# Fitting a minibinder to the helices of an ECF sigma factor

A tryptophan, with a tyrosine one helical turn away, was the landmark of this site on an ECF-subfamily RNA polymerase sigma-70 factor from Bacteroidota.

Target sequence: MAEHVNDTFMQQLNQHLGIAHKVCGLYFDDAEEKQDVIQEMLYQLWRSYPGFDGRSKFSTWMYRVCLNTALTYRRKERKHQSQPLSPGHHQIPDEPAGHQEESIKQLHAAIATLSPLNKAVVLLYLEDLRYEEIAQVTGLTKSNVSVRLVRIKKELEKMLKKQENPYSHANPR

Starting minibinder, 66 residues: MSRRPKRTRRRLPRAEFDAIAREFGPRYGLPDEADGLVVAYRVVDPDDPDADEVWEFIFYEVLDDE

Backbone model:
């Protein structure tokens, strides 16, 4: 096997570490579990880099590797663990925050209700990946990505309106 | 088949993280306020220095402080 660790790979990896954190935050809440998943992501990136041919951006390729790693890890952990360790497993203590941070937590909670695949689609959309790139990462067609995003946006709007104004007189008629 | 690298995590106070970032960050073009850094080290077996190369990836992170 040729030398995998070189300045180019390490530079790209370090400049895009945020991808690993964003993907981990999407599927995991426990700090120690996130760290274990990030370590596995580093391994899979290193192992897969010789096959990266540059036809896509490094960031697009990294999203694919990190999402695949996270979903595989989550599937294996659910098979080996029938029960979460504690209710706090899904949450990390935060500082008190103002109304803007509360709105971000409400959005985050709504996204957490989506299927694993739809979570990935919405993450990539919010990170400004083009529909073609989202399709490449997820294995979906571009049109399927478009249809899913329409549906996801409607579901998220419904959830956020319910949370924001639960007794609104503007109920659908 | 590639050898599996050793993977280590280290969570450091900001000052200690910044010292590591000053040493390695320019090589990798890190942003000034990075909160994470991966460094790759070539691991040498002291009992067999001719052993196959093994790499260690150390993931440095800043500890959350209040």
């Amino acid at each position: 096997m040729a030398e995998h660790v070189n300045d180019t790979f390490m530079q790209q990896l370090n400049q895009h570490l945020g991808i690993a954190h964003k993907v981990c935050g999407l599927y995991f809440d426990d700090a120690e579990e996130k760290q274990d998943v990030i370590q596995e992501m580093l391994y899979q990136l290193w192992r897969s880099y010789p096959g990266f041919d540059g036809r896509s951006k490094f960031s697009t390729w990294m999203y694919r590797v990190c999402l695949n790693t996270a979903l595989t890890y989550r599937r294996k952990e659910r098979k080996h663990q029938s029960q979460p360790l504690s209710p706090g497993h899904h949450q990390i203590p935060d500082e008190p925050a103002g109304h803007q941070e509360e709105s971000i937590k409400q959005l985050h909670a709504a996204i957490a209700t989506l299927s694993p695949l739809n979570k990935a689609v919405v993450l990539l959309y919010l990170e400004d990946l083009r529909y073609e790139e989202i399709a490449q990462v997820t294995g979906l067609t571009k049109s399927n990505v478009s249809v899913r995003l329409v549906r996801i946006k409607k579901e998220l709007e419904k959830m956020l309106k319910k949370q924001e104004n639960p007794y609104s007189h503007a109920n659908p008629r | 088949m590639s050898r599996r690298p050793k993977r280590t995590r280290r969570r450091l106070p900001r000052a200690e993280f910044d010292a590591i970032a000053r040493e390695f960050g320019p090589r990798y073009g890190l942003p000034d306020e990075a909160d994470g850094l991966v460094v790759a080290y070539r691991v040498v077996d002291p009992d067999d220095p001719d052993a196959d190369e093994v790499w260690e990836f150390i993931f440095y992170e800043v500890l959350d402080d209040e």

All structures and binding effects here came from computation, with nothing measured.

At the start, the binder's N-terminal loop lay against the target's Trp46 and Tyr43, while its strands covered the target's Met10, Leu17 and Leu42. Each mutant was made from the best design so far, called the reference, and compared with it.

## The strands near target Leu17 and His21

The first mutant changed binder Gly36 to Ser and Glu56 to Ala. The glycine had grazed target Leu17, and the glutamate had no lasting contact. By the model, the pair was less likely to bind, so it was dropped. No reliable pose emerged, and such sparse contacts did not explain the loss.

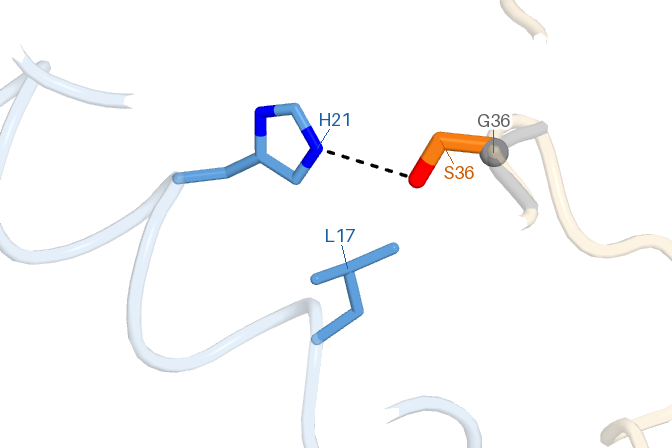
Gly36 to Ser near target Leu17 and His21, with the old side chain gray, the new one orange and target residues blue. The close-ups each come from a single predicted structure, whose polar contacts are dashed; the discussion ignores those that don't recur across predictions.

Next came binder Glu56 to Gly and Leu63 to Pro, in the third strand and a loop, neither in steady contact with the target. Predicted binding became less likely, and the starting design stayed. The mutant had no dependable placement, perhaps because glycine, a poor strand former, loosened the sheet.

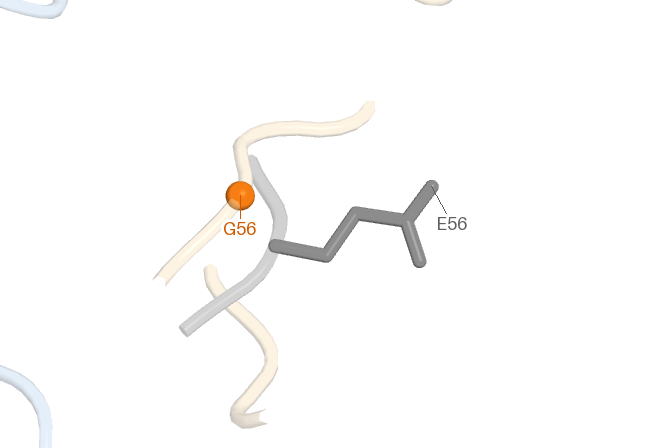
Glu56 to Gly, with no target residue close enough to draw.

Binder Ala34 to Ile was paired with Phe59 to Tyr. Ala34 sat in a loop without a steady partner, whereas Phe59 rested against target Leu17, His21, Ile38 and Leu42. The model rated this mutant more likely to bind, and it became the reference. Tyr59 lost Leu42 but kept the rest and hydrogen-bonded to His21, while binder Leu30 gained target Gln15. Since Ile34 made no steady contact, the hydroxyl was the likelier contributor, giving a polar partner to a histidine beside a greasy patch.

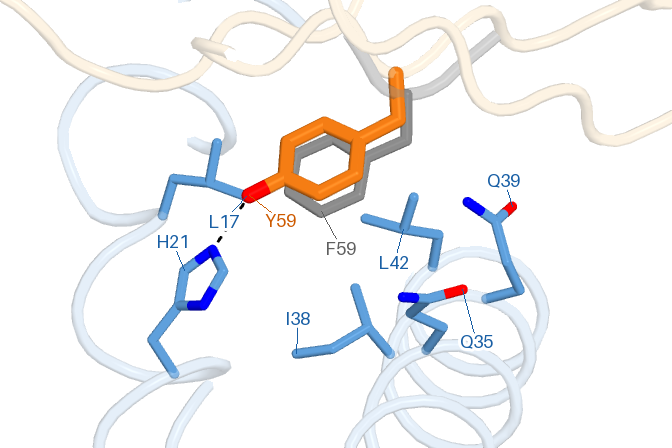
Phe59 to Tyr among target Leu17, His21, Ile38 and Leu42.

## The patch around target Met10 and Asn14

Binder Leu30 to Tyr came with Val38 to Asn. Leu30 had touched target Asn14 and Gln15 from a loop; Val38, on the second strand, had nestled among target Met10, Leu13, Leu17 and Leu42, with a backbone hydrogen bond to Asn14. This mutant was far less likely to bind, by the model, and was discarded. It gave no trustworthy pose. Burying a polar amide among hydrocarbons was a plausible cost, although the tyrosine could also have interfered.

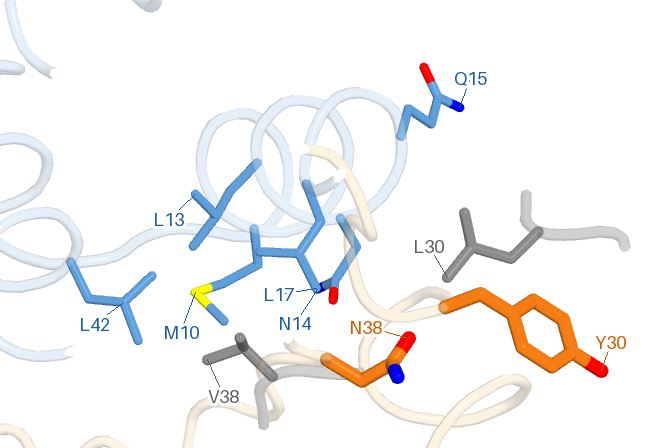
Val38 to Asn and Leu30 to Tyr, overlaid on the earlier pose near target Met10, Asn14, Gln15 and Leu17.

Another mutant combined binder Arg11 to His, Tyr28 to Leu and Val38 to Leu. Arg11 had no steady contact, and Val38 occupied the hydrophobic patch. Tyr28, on the helix, lay against target Met10, Gln11 and Asn14, with a backbone hydrogen bond to Gln15. Binding came out less likely in the model, and the reference held. With no clear pose, the cause was uncertain: leucine may have fitted the valine's space poorly, or covered less surface than the tyrosine.

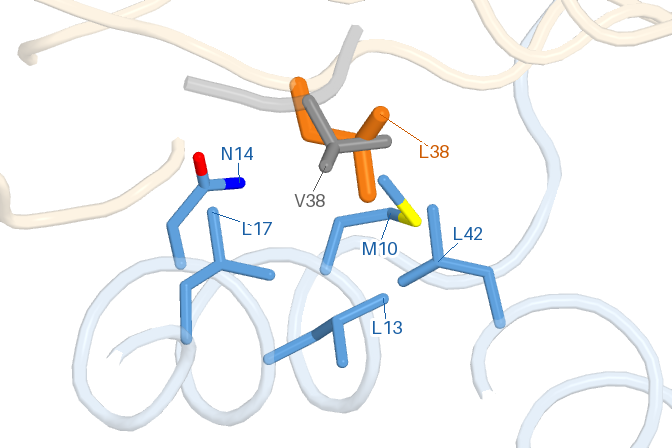
Val38 to Leu beside target Met10, Leu13, Leu17 and Leu42.

## The helix face at target Glu40 and Tyr43

Binder Arg7 to Lys was tried with Gly29 to Arg. Arg7, on the first strand, had formed a salt bridge with target Glu40, hydrogen-bonded to the Gln39 backbone and leaned on Gln39 and Tyr43. Gly29 had only brushed target Gln15. The model judged the result far less likely to bind, and neither mutation was kept. The pose was unresolved. Lysine preserved the charge but perhaps lacked arginine's reach and flat packing surface, and the loop may have needed glycine's flexibility.

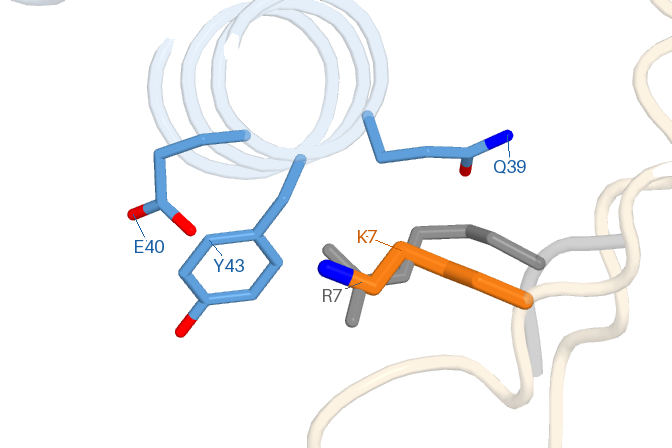
Arg7 to Lys facing target Gln39, Glu40 and Tyr43.

The same binder position changed again in Arg7 to Phe, together with Glu33 to Asn and Gly36 to Ser. Arg7 still held its salt bridge, Glu33 had no regular partner, and Gly36 skimmed target Leu17. This combination was more likely to bind, by the model, and all three mutations entered the reference. Phe7 traded the polar bonds for packing against target Leu42, Tyr43 and Trp46, Ser36 hydrogen-bonded to target His21, and Asn33 stayed unengaged. Either the ring or the hydroxyl could have helped. Serine's earlier showing therefore probably reflected its companion mutation or its surroundings.

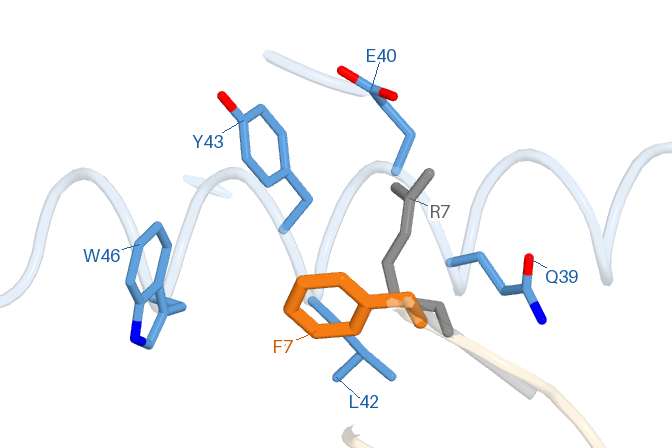
Arg7 to Phe beside target Glu40, Leu42, Tyr43 and Trp46.

## The sheet between target Met10 and Trp46

Binder Phe7 to Lys and Val38 to Gly followed, replacing the ring near target Trp46 and the valine against target Met10 and its neighboring leucines. Modelled binding became far less likely, leaving the reference in place. No convincing complex formed, plausibly because two hydrophobic contacts vanished at once.

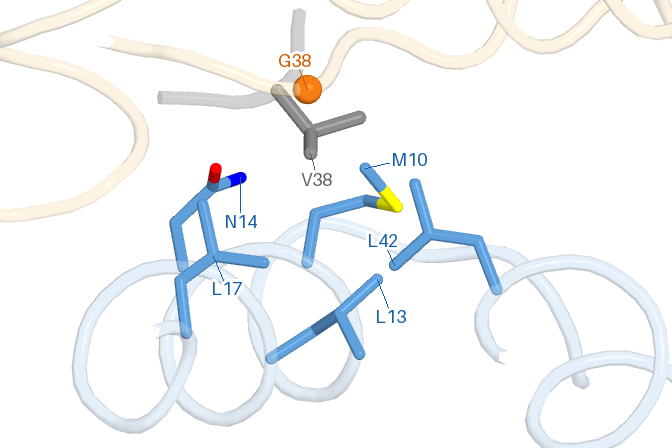
Val38 to Gly opposite target Met10, Leu13, Leu17 and Leu42.

A triple mutant carried binder Tyr28 to Trp, Val39 to Leu and Phe57 to Lys. Tyr28 had contacted target Met10 and Asn14, Val39 had just reached Met10, and Phe57 had spanned target Met10 and Trp46. It was far less likely to bind in the model and was set aside. Without a reliable pose, a charge between two nonpolar residues was the natural suspect, though the two enlarged side chains could have contributed.

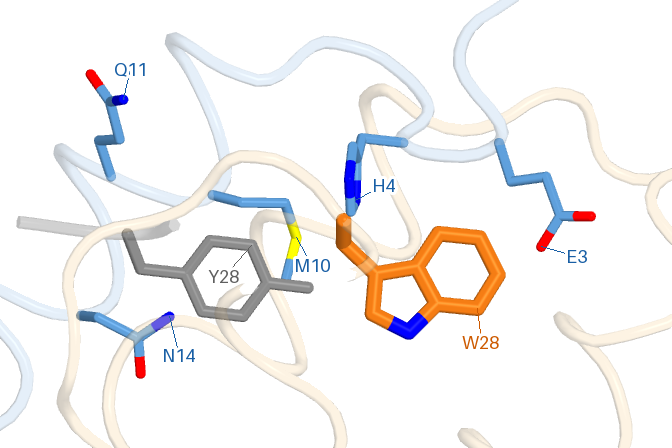
Tyr28 to Trp, overlaid on the earlier pose near target His4, Met10, Gln11 and Asn14.

Adjacent binder residues changed in Val38 to Ser and Val39 to Phe. The first had filled the hydrophobic patch, while the second had scarcely met target Met10. By the model, binding was far less likely, so both valines stayed. The mutant could not be placed with confidence. Small, polar serine probably left the patch poorly covered, but its effect could not be separated from the added ring's.

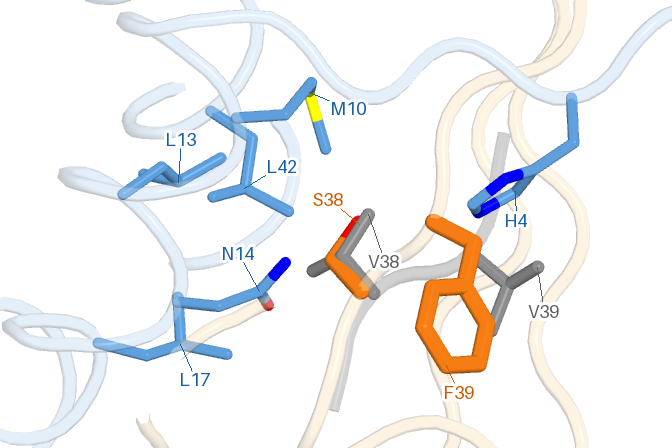
Val38 to Ser and Val39 to Phe near target His4, Met10, Leu17 and Leu42.

Binder Phe7 to Leu was combined with Tyr59 to Phe. Phe7 had lain against target Leu42, Tyr43 and Trp46; Tyr59 had touched target Leu17, Ile38 and Leu42 and hydrogen-bonded to His21. The model found this mutant about as likely to bind, and the reference was retained. Leu7 met target Gln39, and Phe59 met target Leu17 and His21. Binder Leu37 also gained target Asn14, while binder Phe57 lost target Met10. Gains and losses may have balanced, and the hydroxyl seemed dispensable here, perhaps because binder Ser36 was available to the histidine.

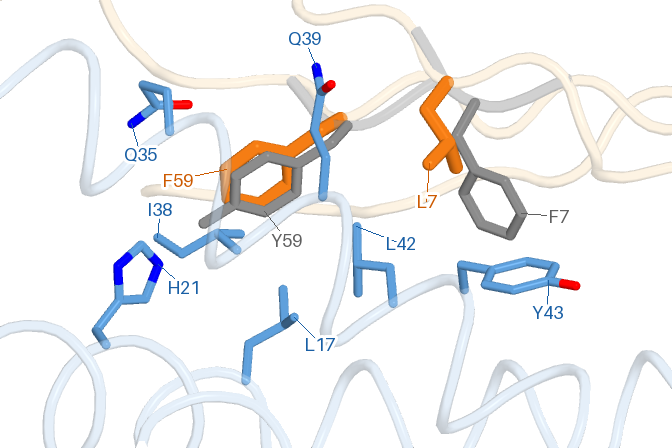
Tyr59 to Phe and Phe7 to Leu, with target Leu17, His21, Gln39 and Tyr43.

On the binder's third strand, Phe57 to Ile accompanied Glu61 to Thr. Phe57 had bridged target Met10 and Trp46, and Glu61 had lightly touched target His21 and Gln35. The pair proved far less likely to bind, by the model, and was not adopted. No settled pose resulted. Both new residues suit strands, so the loss suggested that position 57 needed a ring's reach as well as hydrophobicity.

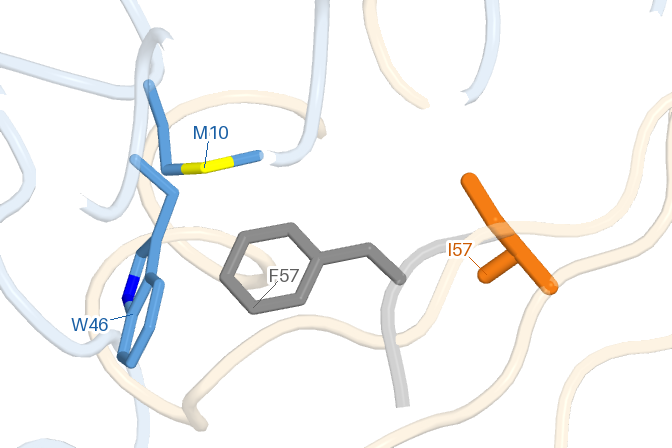
Phe57 to Ile, overlaid on the earlier pose beside target Met10 and Trp46.

Binder Phe7 to Lys returned, this time with Tyr41 to Phe. Phe7 had sat against target Leu42, Tyr43 and Trp46, whereas Tyr41 had no persistent contact. Computed binding was far less likely, and the reference stood. The model offered no firm pose, but with such a conservative companion, the lysine seemed the likelier cause.

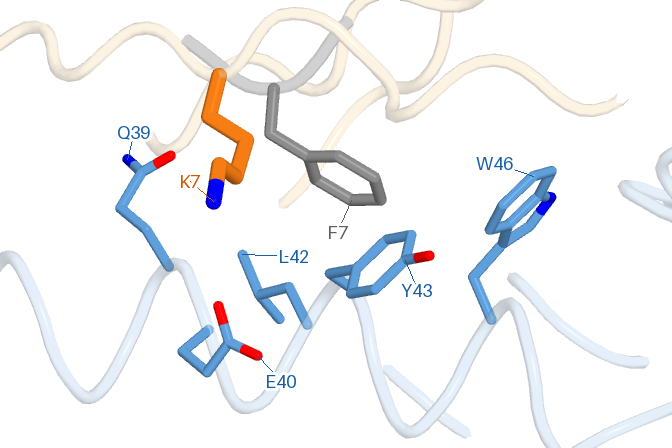
Phe7 to Lys near target Glu40, Leu42, Tyr43 and Trp46.

## The target's N-terminal segment

Binder Arg27 to Trp was made alongside Glu53 to Pro. Arg27, on the helix, had grazed target Gln11, and Glu53, in a loop, had no steady contact in this reference. The model made this mutant more likely to bind, and both mutations were carried forward. Trp27 lay against target His4 and Asn6, with a backbone hydrogen bond to Asn6. Binder Phe24 and Tyr28 also engaged His4, and binder Ala40 paired backbones with target Val5. The broad indole may have helped hold the target's N-terminus along the sheet. Pro53 made no steady contact, though it removed a negative charge that had been near target Glu3 in the starting design.

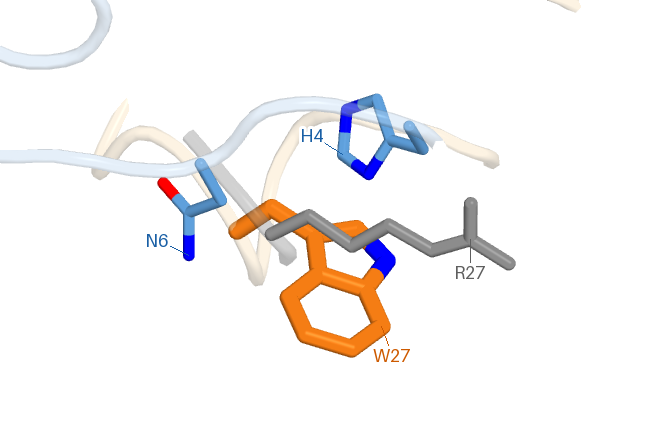
Arg27 to Trp beside target His4 and Asn6.

Binder Phe7 to His then came with Ala40 to Val. Phe7 now rested on target Gln39 and Leu42, and Ala40 touched target Val5 and Met10 beside its backbone bond. Binding was far less likely according to the model, so neither was kept. No credible pose remained. Valine might have crowded the strand pairing, or histidine might have been too polar for its neighbors.

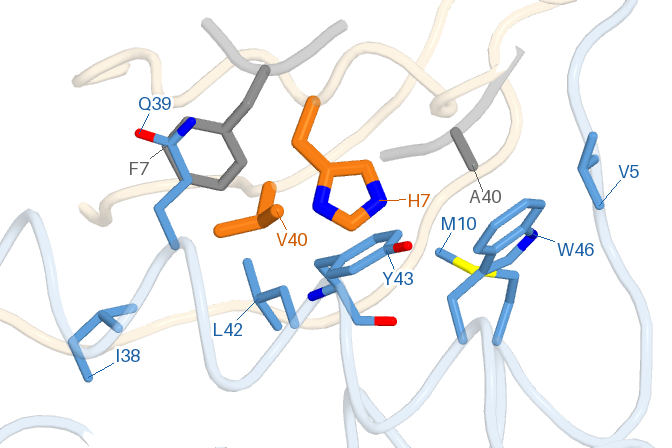
Ala40 to Val and Phe7 to His, overlaid on the earlier pose near target Val5, Met10, Gln39 and Leu42.

## The rim at target Gln35 and Trp46

Binder Arg3 to Phe and Glu61 to Phe replaced residues that had only brushed target Trp46 and Gln35, respectively. The predicted likelihood of binding was essentially unchanged, and the reference remained. Phe3 still barely reached Trp46, while Phe61 settled against Gln35. Binder Arg9 gained a salt bridge to target Asp36 and a hydrogen bond to target Gln39, but these additions may have been too exposed to water to matter.

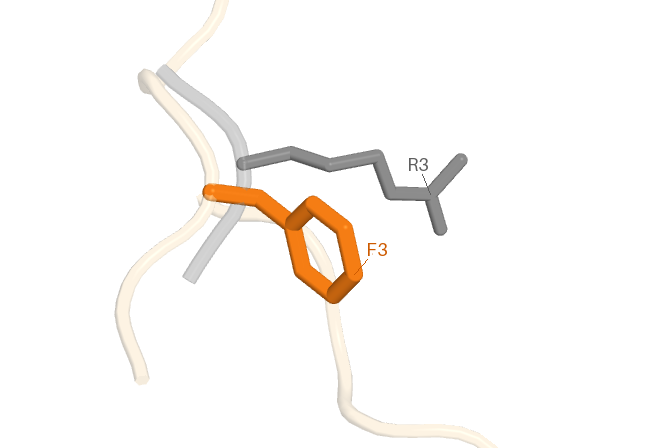
Arg3 to Phe, with no target residue near enough to show.

## What this target wanted

The best design carried Arg7 to Phe, Arg27 to Trp, Glu33 to Asn, Ala34 to Ile, Gly36 to Ser, Glu53 to Pro and Phe59 to Tyr. By the model, it was far more likely to bind than the start, with a confidently predicted interface.

Final sequence: MSRRPKFTRRRLPRAEFDAIAREFGPWYGLPDNIDSLVVAYRVVDPDDPDADPVWEFIYYEVLDDE

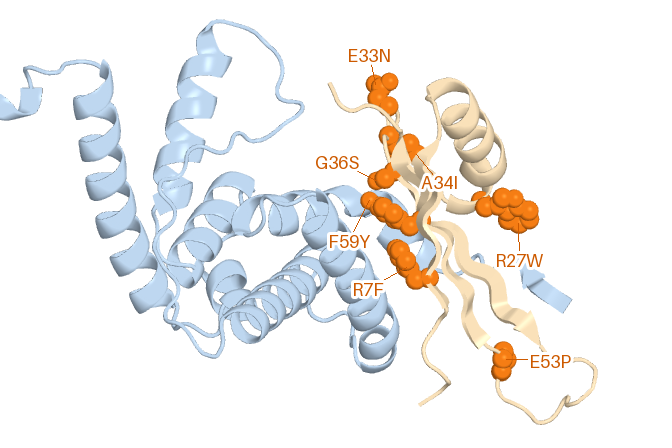
The whole final complex, with the target pale blue, the binder pale orange and side chains that differ from the start as orange spheres.

The predictions favored a hydrophobic center on the binder: a compact valine at 38 against target Met10 and Leu42, an aromatic ring at 57 between target Met10 and Trp46, and phenylalanine or leucine at 7 near target Gln39. Beside it, binder Ser36 and Tyr59 offered hydroxyls to target His21, although phenylalanine was tolerated at 59.

They also favored aromatic residues at binder positions 27 and 28, against target His4 and Asn6, and a strand edge on which binder Ala40, Arg42 and Val44 paired backbones with target Val5, Glu3 and Met1.

Disfavored mutants carried lysine or histidine at 7, a polar residue, glycine or leucine at 38, lysine or isoleucine at 57, replacements for Tyr28, or valine at 40. Extra rings at the rim brought no clear predicted gain. Because every mutant combined mutations, these preferences remained inferences, best supported at binder positions 7 and 38.